Student: This target site seems to pose two problems at once. Leucines and alanines form a greasy strip along its helices, while arginines, aspartates and a glutamate sit around it. A binder has to cover the grease without stranding charges. Which protein is it, and where do we start?

Tutor: The target is HutX, a heme utilization carrier protein from Gammaproteobacteria. The structures and the binding outcomes here are all computed; none is measured. These are the two chains.

Target, HutX: MASATHETVTDLEQVRQQLAQSADGILEDMARQARCSMRDIIHCLPRSLWTEVRGRHFINVMHSLSDWGDLVTVVHNQDVILEFKGPIPRGKTGHGFFNLHGGTGLSGHLRPERCAHIVFVRRPFMGMETASIQFFNETGECMFKVFLGRDEQRQLRRDQLDLFERLQKALLNLDQADQEACA
Starting binder, a 92-residue minibinder: EPLDYDFLLELYRRIKRGLTPGDKPLEEIVTNMMARAAILLIRIELLEEEAADSDDDDDADELRREAAELRREAEAIAAEMEEYLRIVEARQ

Backbone model:
Amino acid sequence: MASATHETVTDLEQVRQQLAQSADGILEDMARQARCSMRDIIHCLPRSLWTEVRGRHFINVMHSLSDWGDLVTVVHNQDVILEFKGPIPRGKTGHGFFNLHGGTGLSGHLRPERCAHIVFVRRPFMGMETASIQFFNETGECMFKVFLGRDEQRQLRRDQLDLFERLQKALLNLDQADQEACA
Amino acid sequence: EPLDYDFLLELYRRIKRGLTPGDKPLEEIVTNMMARAAILLIRIELLEEEAADSDDDDDADELRREAAELRREAEAIAAEMEEYLRIVEARQ
């Protein structure tokens, strides 16, 4: 009992120290090795690299993303990594889902009520700068992620990065204002 | 008086201060309205910045027309929020 508790704390501290030295790497492997959630690993990143907002913003974030053009949508769980490169269609609620109807592009059915947290993340991956919006359920498991696209020089698209930064600021400020009103 | 994020945020705070635990459905509606309006303002600001930077007068005018349409939508949301504020404050 005491031995397992000590090892768990040490593992998270080791992950935090590793990510302070380099925020690159496969975060899913780190979560598996540390036996913690993906949200826990995201919170181990340096604080300047992530911004978390409430999952209540799910539908509005998805509607905003539908105006950003081509993105990379990733489902990464224990069993699959699926990637779709293209626009996120404007979705519509119905029958308990947020429904994406992209024709021959991205289609699907998402449960907004399952989303407890949304995290804006900027970090290197394989030596390249990335920016993503990641969606987490109540237990901190990643539901899916949306990565910004790149221009012809393989840099993050400036138009999308401007949208990313403004959206995270607006939603963070809204969540902070909500907490102040409750106090 | 131009609609901006700080105005919307203060309006949101005033409504929230007047809500009780029994007002959860209204709280959800107003929170969603605030988030929608904030997202519209982001789009408006970027369109207006792009229009100001454009060397083509026709492109700039088209961007400004799009921004104006979005601004009317955001103003409609703000007006609806002001009506909710009047309702909440009338209960005080």

Student: Which parts of the binder touch the target?

Tutor: Helices 1 and 2. In the model, Y5, Y12, R13 and K16 on helix 1 face the target's A170, N173, L174, A177, D178, E180 and A181. On helix 2, T31, N32, A35, I39, I42, L46 and E49 run past R56, N60, S64, L167, L163 and R166. This start is our first reference.

Student: Take N32→T + L46→W, both on helix 2. How does that variant fare?

Tutor: Its predicted affinity is lower. In the reference, N32 hydrogen-bonds to the target's N60, and L46 packs against L163 and R166. The variant has no reliable modelled placement, so its new contacts can't be read. Tryptophan's extra bulk at 46 may be hard to fit, but the pair isn't separated.

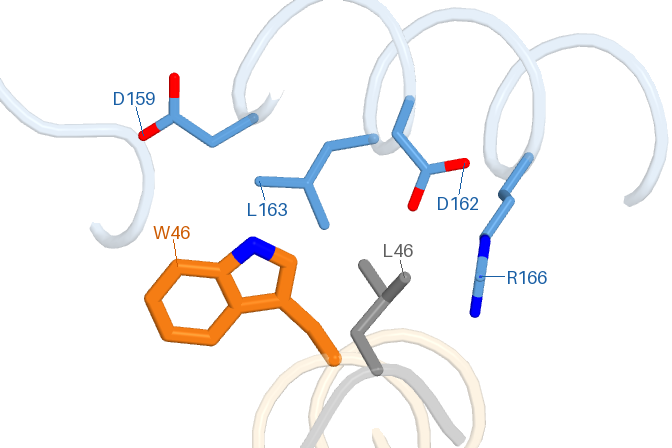
L46→W near the target's D159, D162, L163 and R166, with the old side chain gray, the new one orange and the target's residues blue. These views use one predicted model apiece and draw its polar contacts as dashes; only those that persist from model to model count as bonds in the text.

Student: And L9→M + A35→L + L46→E?

Tutor: This variant is predicted to destabilize the complex strongly. L9 only grazes N173, L174 and A177, A35 rests on N60, and L46 covers L163 and R166. Again the new pose is too uncertain to interpret. One plausible cost is a charged glutamate beside the greasy L163, though three edits changed together.

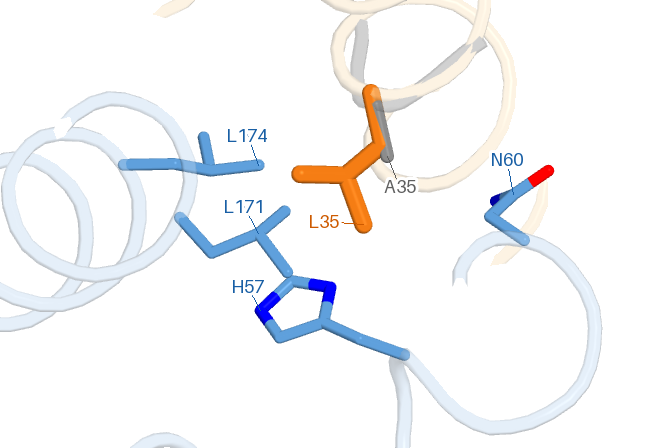
A35→L, laid onto the earlier design's pose, near the target's H57, N60, L171 and L174.

Student: Next is R13→F on helix 1 with I42→W on helix 2.

Tutor: It ranks far lower than the reference. R13 packs on A177 and forms a salt bridge with E180, while I42 packs on R166 and L167. No dependable pose shows what replaces those contacts. Tryptophan is much larger than isoleucine and may not fit at 42, but the loss can't be assigned to either edit.

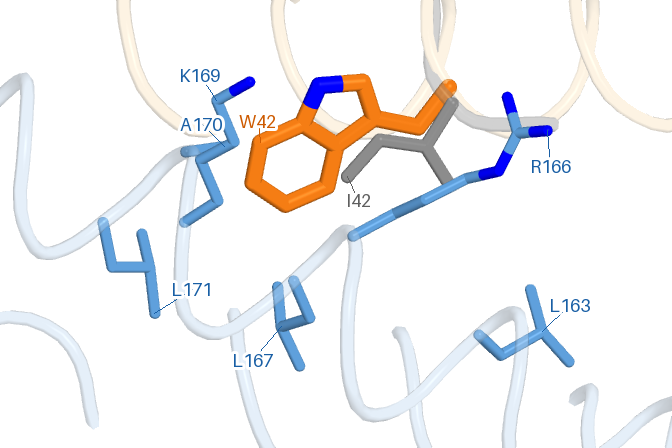
I42→W, laid onto the earlier design's pose, near the target's L163, R166, L167, K169, A170 and L171.

Student: What about A35→I + E49→A?

Tutor: Predicted affinity decreases sharply. A35 sits against N60, and E49 makes a salt bridge with R166. The variant's own contacts are unresolved, but alanine has no charge with which to keep that bridge, which probably contributes. What isoleucine does at 35 remains open.

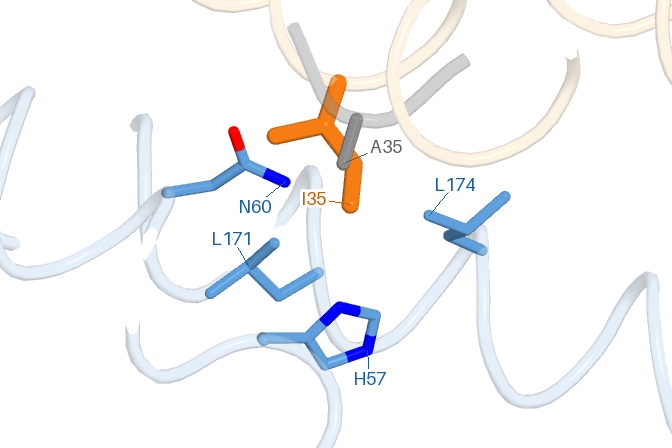
A35→I near the target's H57, N60, L171 and L174.

Student: Now E27→A + T31→N on helix 2, plus A76→E on helix 3.

Tutor: The variant is predicted to diminish binding. E27 lies near D178, a like charge, so removing it might have been expected to help. T31 packs on R56, and A76 has no steady contact with the target. With no trustworthy pose for the variant, the contacts don't explain the loss.

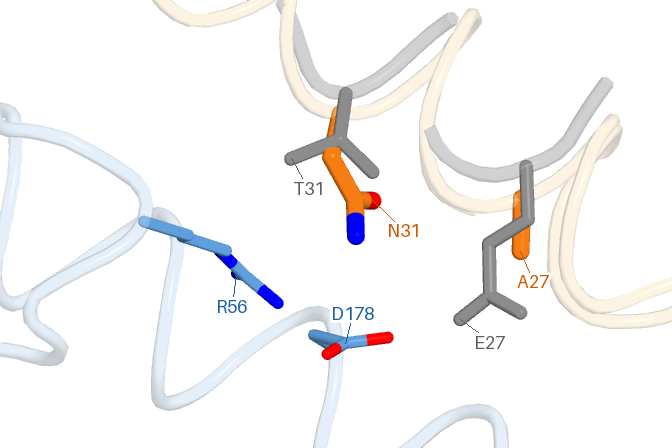
T31→N and E27→A near the target's R56 and D178.

Student: Y12→L + A35→V + L46→Q?

Tutor: This one ranks lower too. Y12 packs on L174 and D178 and hydrogen-bonds to D178; A35 touches N60; L46 covers L163 and R166. The replacements can't be placed with confidence. Glutamine's polar end may suit the L163 side poorly, but no single edit can be blamed.

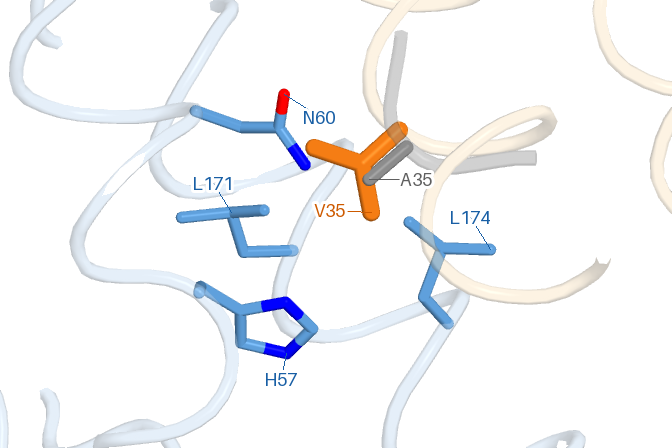
A35→V near the target's H57, N60, L171 and L174.

Student: Then Y5→F + K16→L, both on helix 1.

Tutor: Predicted affinity is much higher, so both edits carry forward into a new reference. Y5's side chain had hydrogen-bonded to the backbone of A170; F5 gives that up, but still packs on A170 and N173 and now reaches L174. L16 loses K16's salt bridge with D178 yet keeps packing on D178 and A181. Perhaps greasy side chains pay less than polar ones for leaving water here. How the gain divides between the two is unknown.

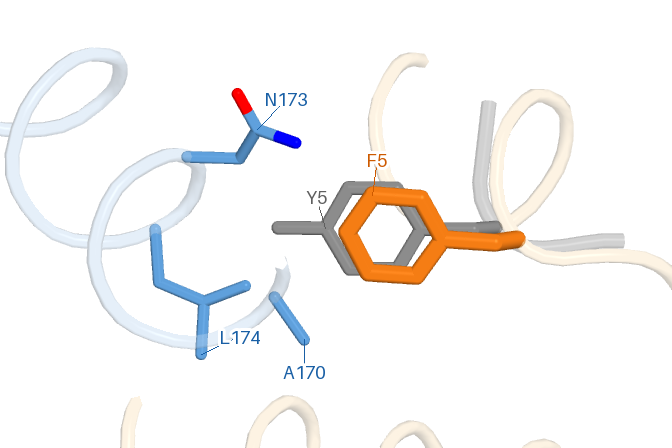
Y5→F near the target's A170, N173 and L174.

Student: Against that reference, what does L16→R + R36→A do?

Tutor: It is predicted to destabilize the complex strongly. R16 forms a salt bridge with D178 and still packs on A181, and Y12 regains its hydrogen bond to D178, but F5 loses L174. Position 36 barely meets N60 before or after. The likely cost is burying a charge at 16, which the new bridge doesn't seem to repay.

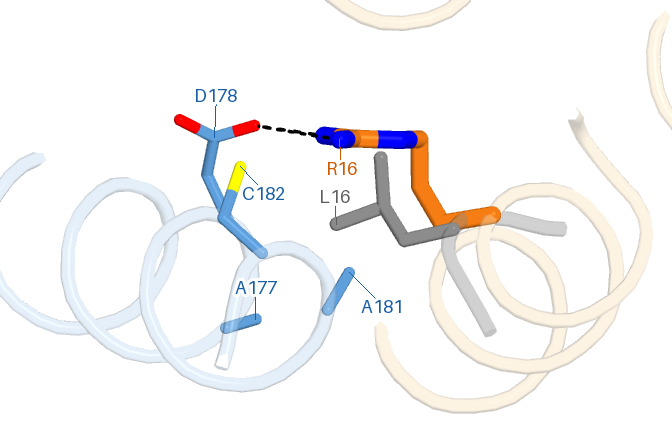
L16→R near the target's A177, D178, A181 and C182.

Student: L16→Y + T31→M?

Tutor: Predicted affinity drops by a large margin. The reference has L16 on D178 and A181 and T31 on R56; where the new side chains settle is unclear. Tyrosine is bulkier than leucine and may fit badly at 16, but T31→M could share the blame.

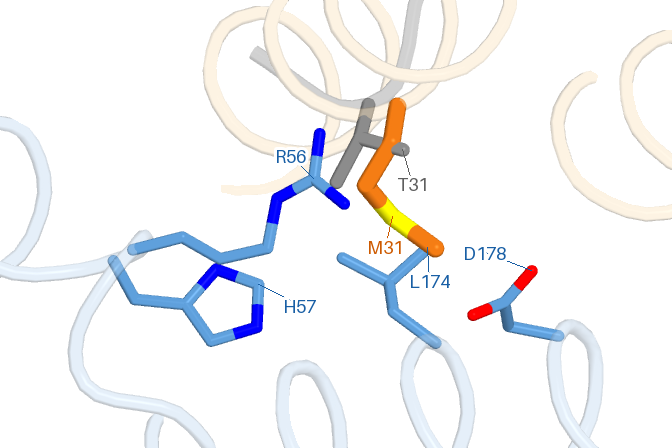
T31→M near the target's R56, H57, L174 and D178.

Student: And shrinking the same position, with L16→A + R43→K?

Tutor: This variant ranks far below the reference. A16 only just meets A181, and F5 loses L174, although Y12 gains a hydrogen bond to D178. K43 keeps R43's salt bridge with D67. Alanine is probably too small to cover the patch that L16 covers.

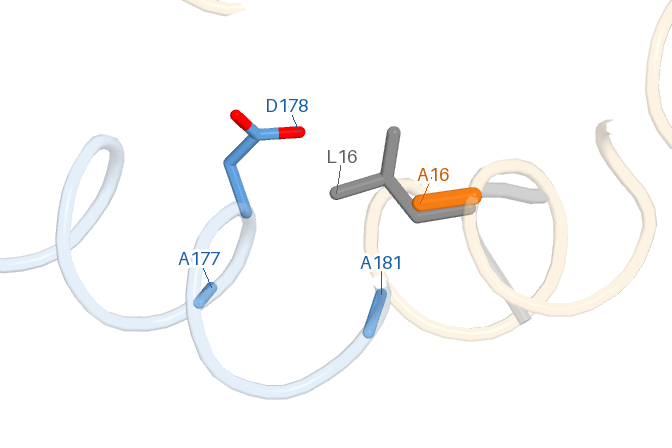
L16→A near the target's A177, D178 and A181.

Student: Y12→K + R17→W + R36→H?

Tutor: It is predicted to diminish binding severely. In this reference Y12 packs on L174 and A177, R17 has no steady contact, and R36 hardly meets N60. The new pose is unreliable. Swapping an aromatic ring for a charge beside L174 and A177 is the likeliest problem, though not an isolated one.

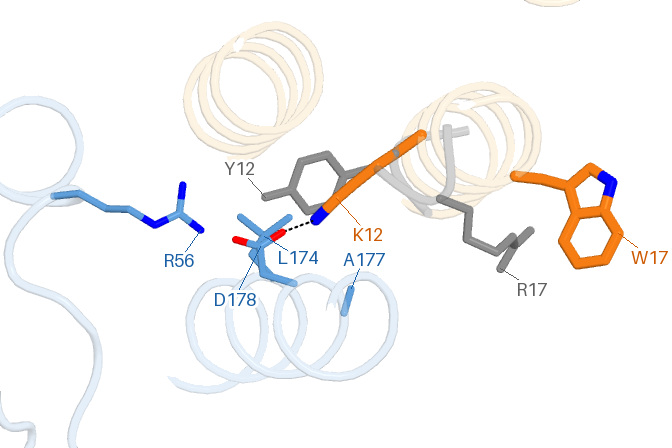
Y12→K and R17→W near the target's R56, L174, A177 and D178.

Student: R43→K + E45→D keeps both charges. Does it matter?

Tutor: Hardly: predicted affinity is about the same, and the reference stays as it was. K43 holds the salt bridge with D67, and D45 holds the one with R166. Keeping the sign of each charge appears to be enough here.

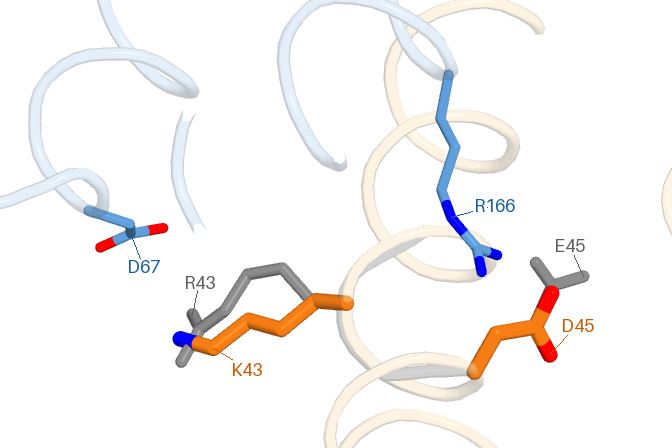
E45→D and R43→K near the target's D67 and R166.

Student: What about L16→K + T31→V, which puts the starting lysine back?

Tutor: Predicted affinity is far lower. K16 has a salt bridge with D178, a hydrogen bond to that residue's backbone, and packing on A181. V31 still packs on R56, while F5 loses L174. As with arginine, the added polar contacts may not cover the cost of burying a charge.

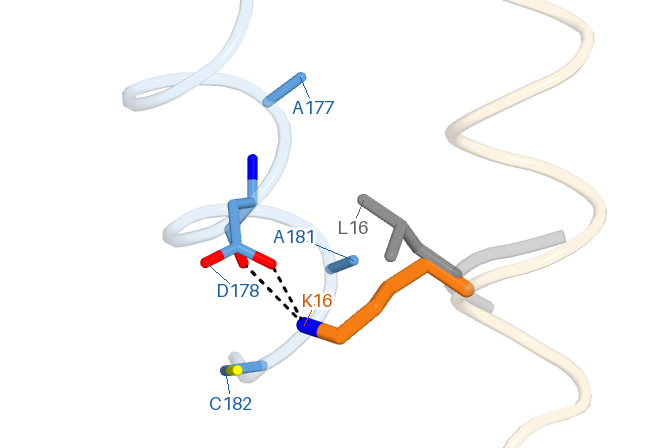
L16→K near the target's A177, D178, A181 and C182.

Student: R43→K again, now with L46→V?

Tutor: This variant is predicted to boost binding, and both edits join the reference. K43 keeps its bridge to D67. V46 still packs on R166 but gives up L163, so the contacts don't explain the gain. R43→K made little difference beside E45→D, which hints that V46 matters more, without proving it.

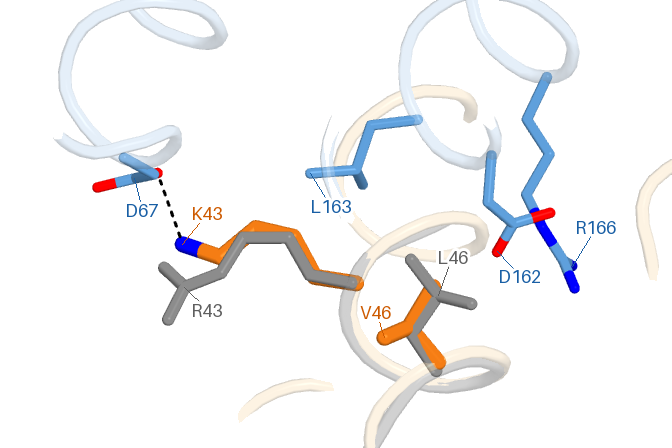
L46→V and R43→K near the target's D67, D162, L163 and R166.

Student: G18→L at the end of helix 1, with I42→V?

Tutor: It ranks far lower. V42 packs on L163 and R166 but loses L167, V46 trades R166 for L163, F5 loses L174, and E27 loses a salt bridge with R56. Residue 18 has no steady contact either way. Valine is smaller than isoleucine and may fill the site less well, but G18→L could also contribute.

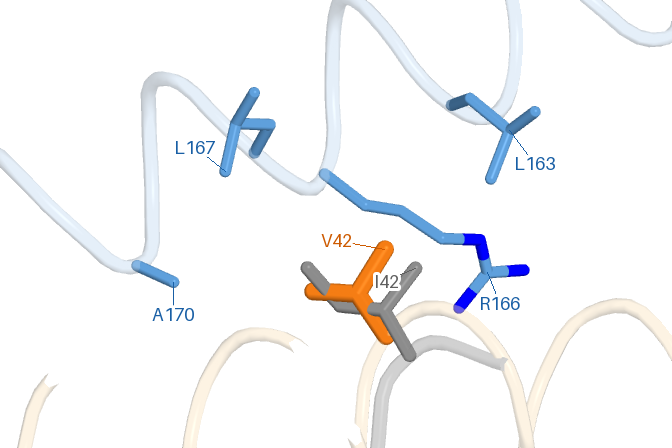
I42→V near the target's L163, R166, L167 and A170.

Student: And F7→E + M34→A + A35→V?

Tutor: The complex is predicted to be more stable, and all three edits are adopted. V35 packs on N60, L171 and L174, where A35 met only N60. A34 barely meets L174, which M34 had covered, but L9 now packs there. R13 loses its salt bridge with E180, and residue 7 has no steady contact. Valine's larger greasy surface is a plausible source of the gain, yet the same edit sat in a losing trio earlier, so its surroundings may matter.

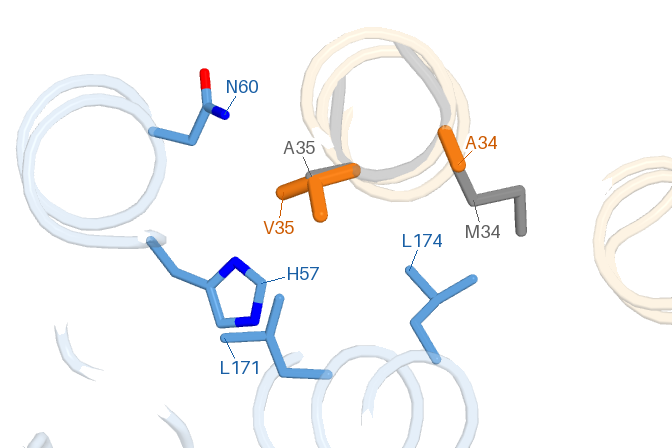
A35→V and M34→A near the target's H57, N60, L171 and L174.

Student: So where does that leave the design?

Tutor: This last reference is the best overall, predicted to bind far more strongly than the start. It carries Y5→F, F7→E, K16→L, M34→A, A35→V, R43→K and L46→V.

Final binder: EPLDFDELLELYRRILRGLTPGDKPLEEIVTNMAVRAAILLIKIEVLEEEAADSDDDDDADELRREAAELRREAEAIAAEMEEYLRIVEARQ

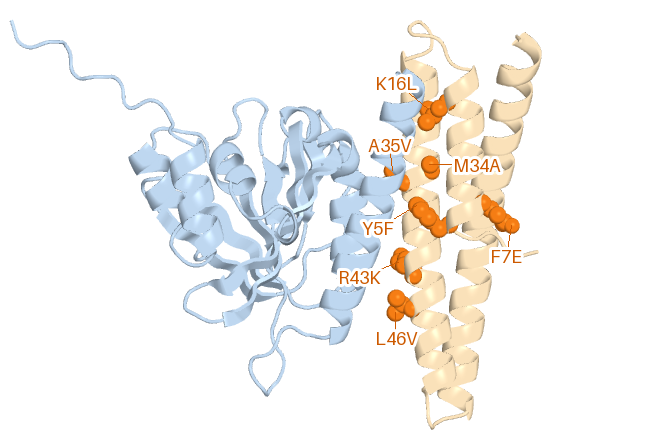
The whole final complex, with the target pale blue, the binder pale orange, and the side chains that differ from the start shown as orange spheres.

Student: What does this target want from a binder, then?

Tutor: The predictions favor a greasy face on helix 1: F5 against A170, N173 and L174, L9 and Y12 around L174, and L16 over D178 and A181. Position 16 gives the clearest lesson. Arginine, lysine, alanine and tyrosine all appear there in far weaker variants, so a mid-sized, uncharged side chain looks best, even next to D178.

On helix 2, V35, I39 and I42 continue the greasy strip over N60, L171, L174, S64 and L167. Both tryptophan and valine at 42 came with large predicted losses, though always beside another edit. At 46, valine is favored, while tryptophan, glutamine and glutamate appear only in losing combinations.

Around that strip, charges should match: E27 with R56, K43 with D67, and E45 and E49 with R166. N32 adds a hydrogen bond to N60. What to avoid is a charge at 16 placed there just to reach D178, bulk at 42, or trimming 16 down to alanine. Where edits came together, treat these as leads to test one at a time.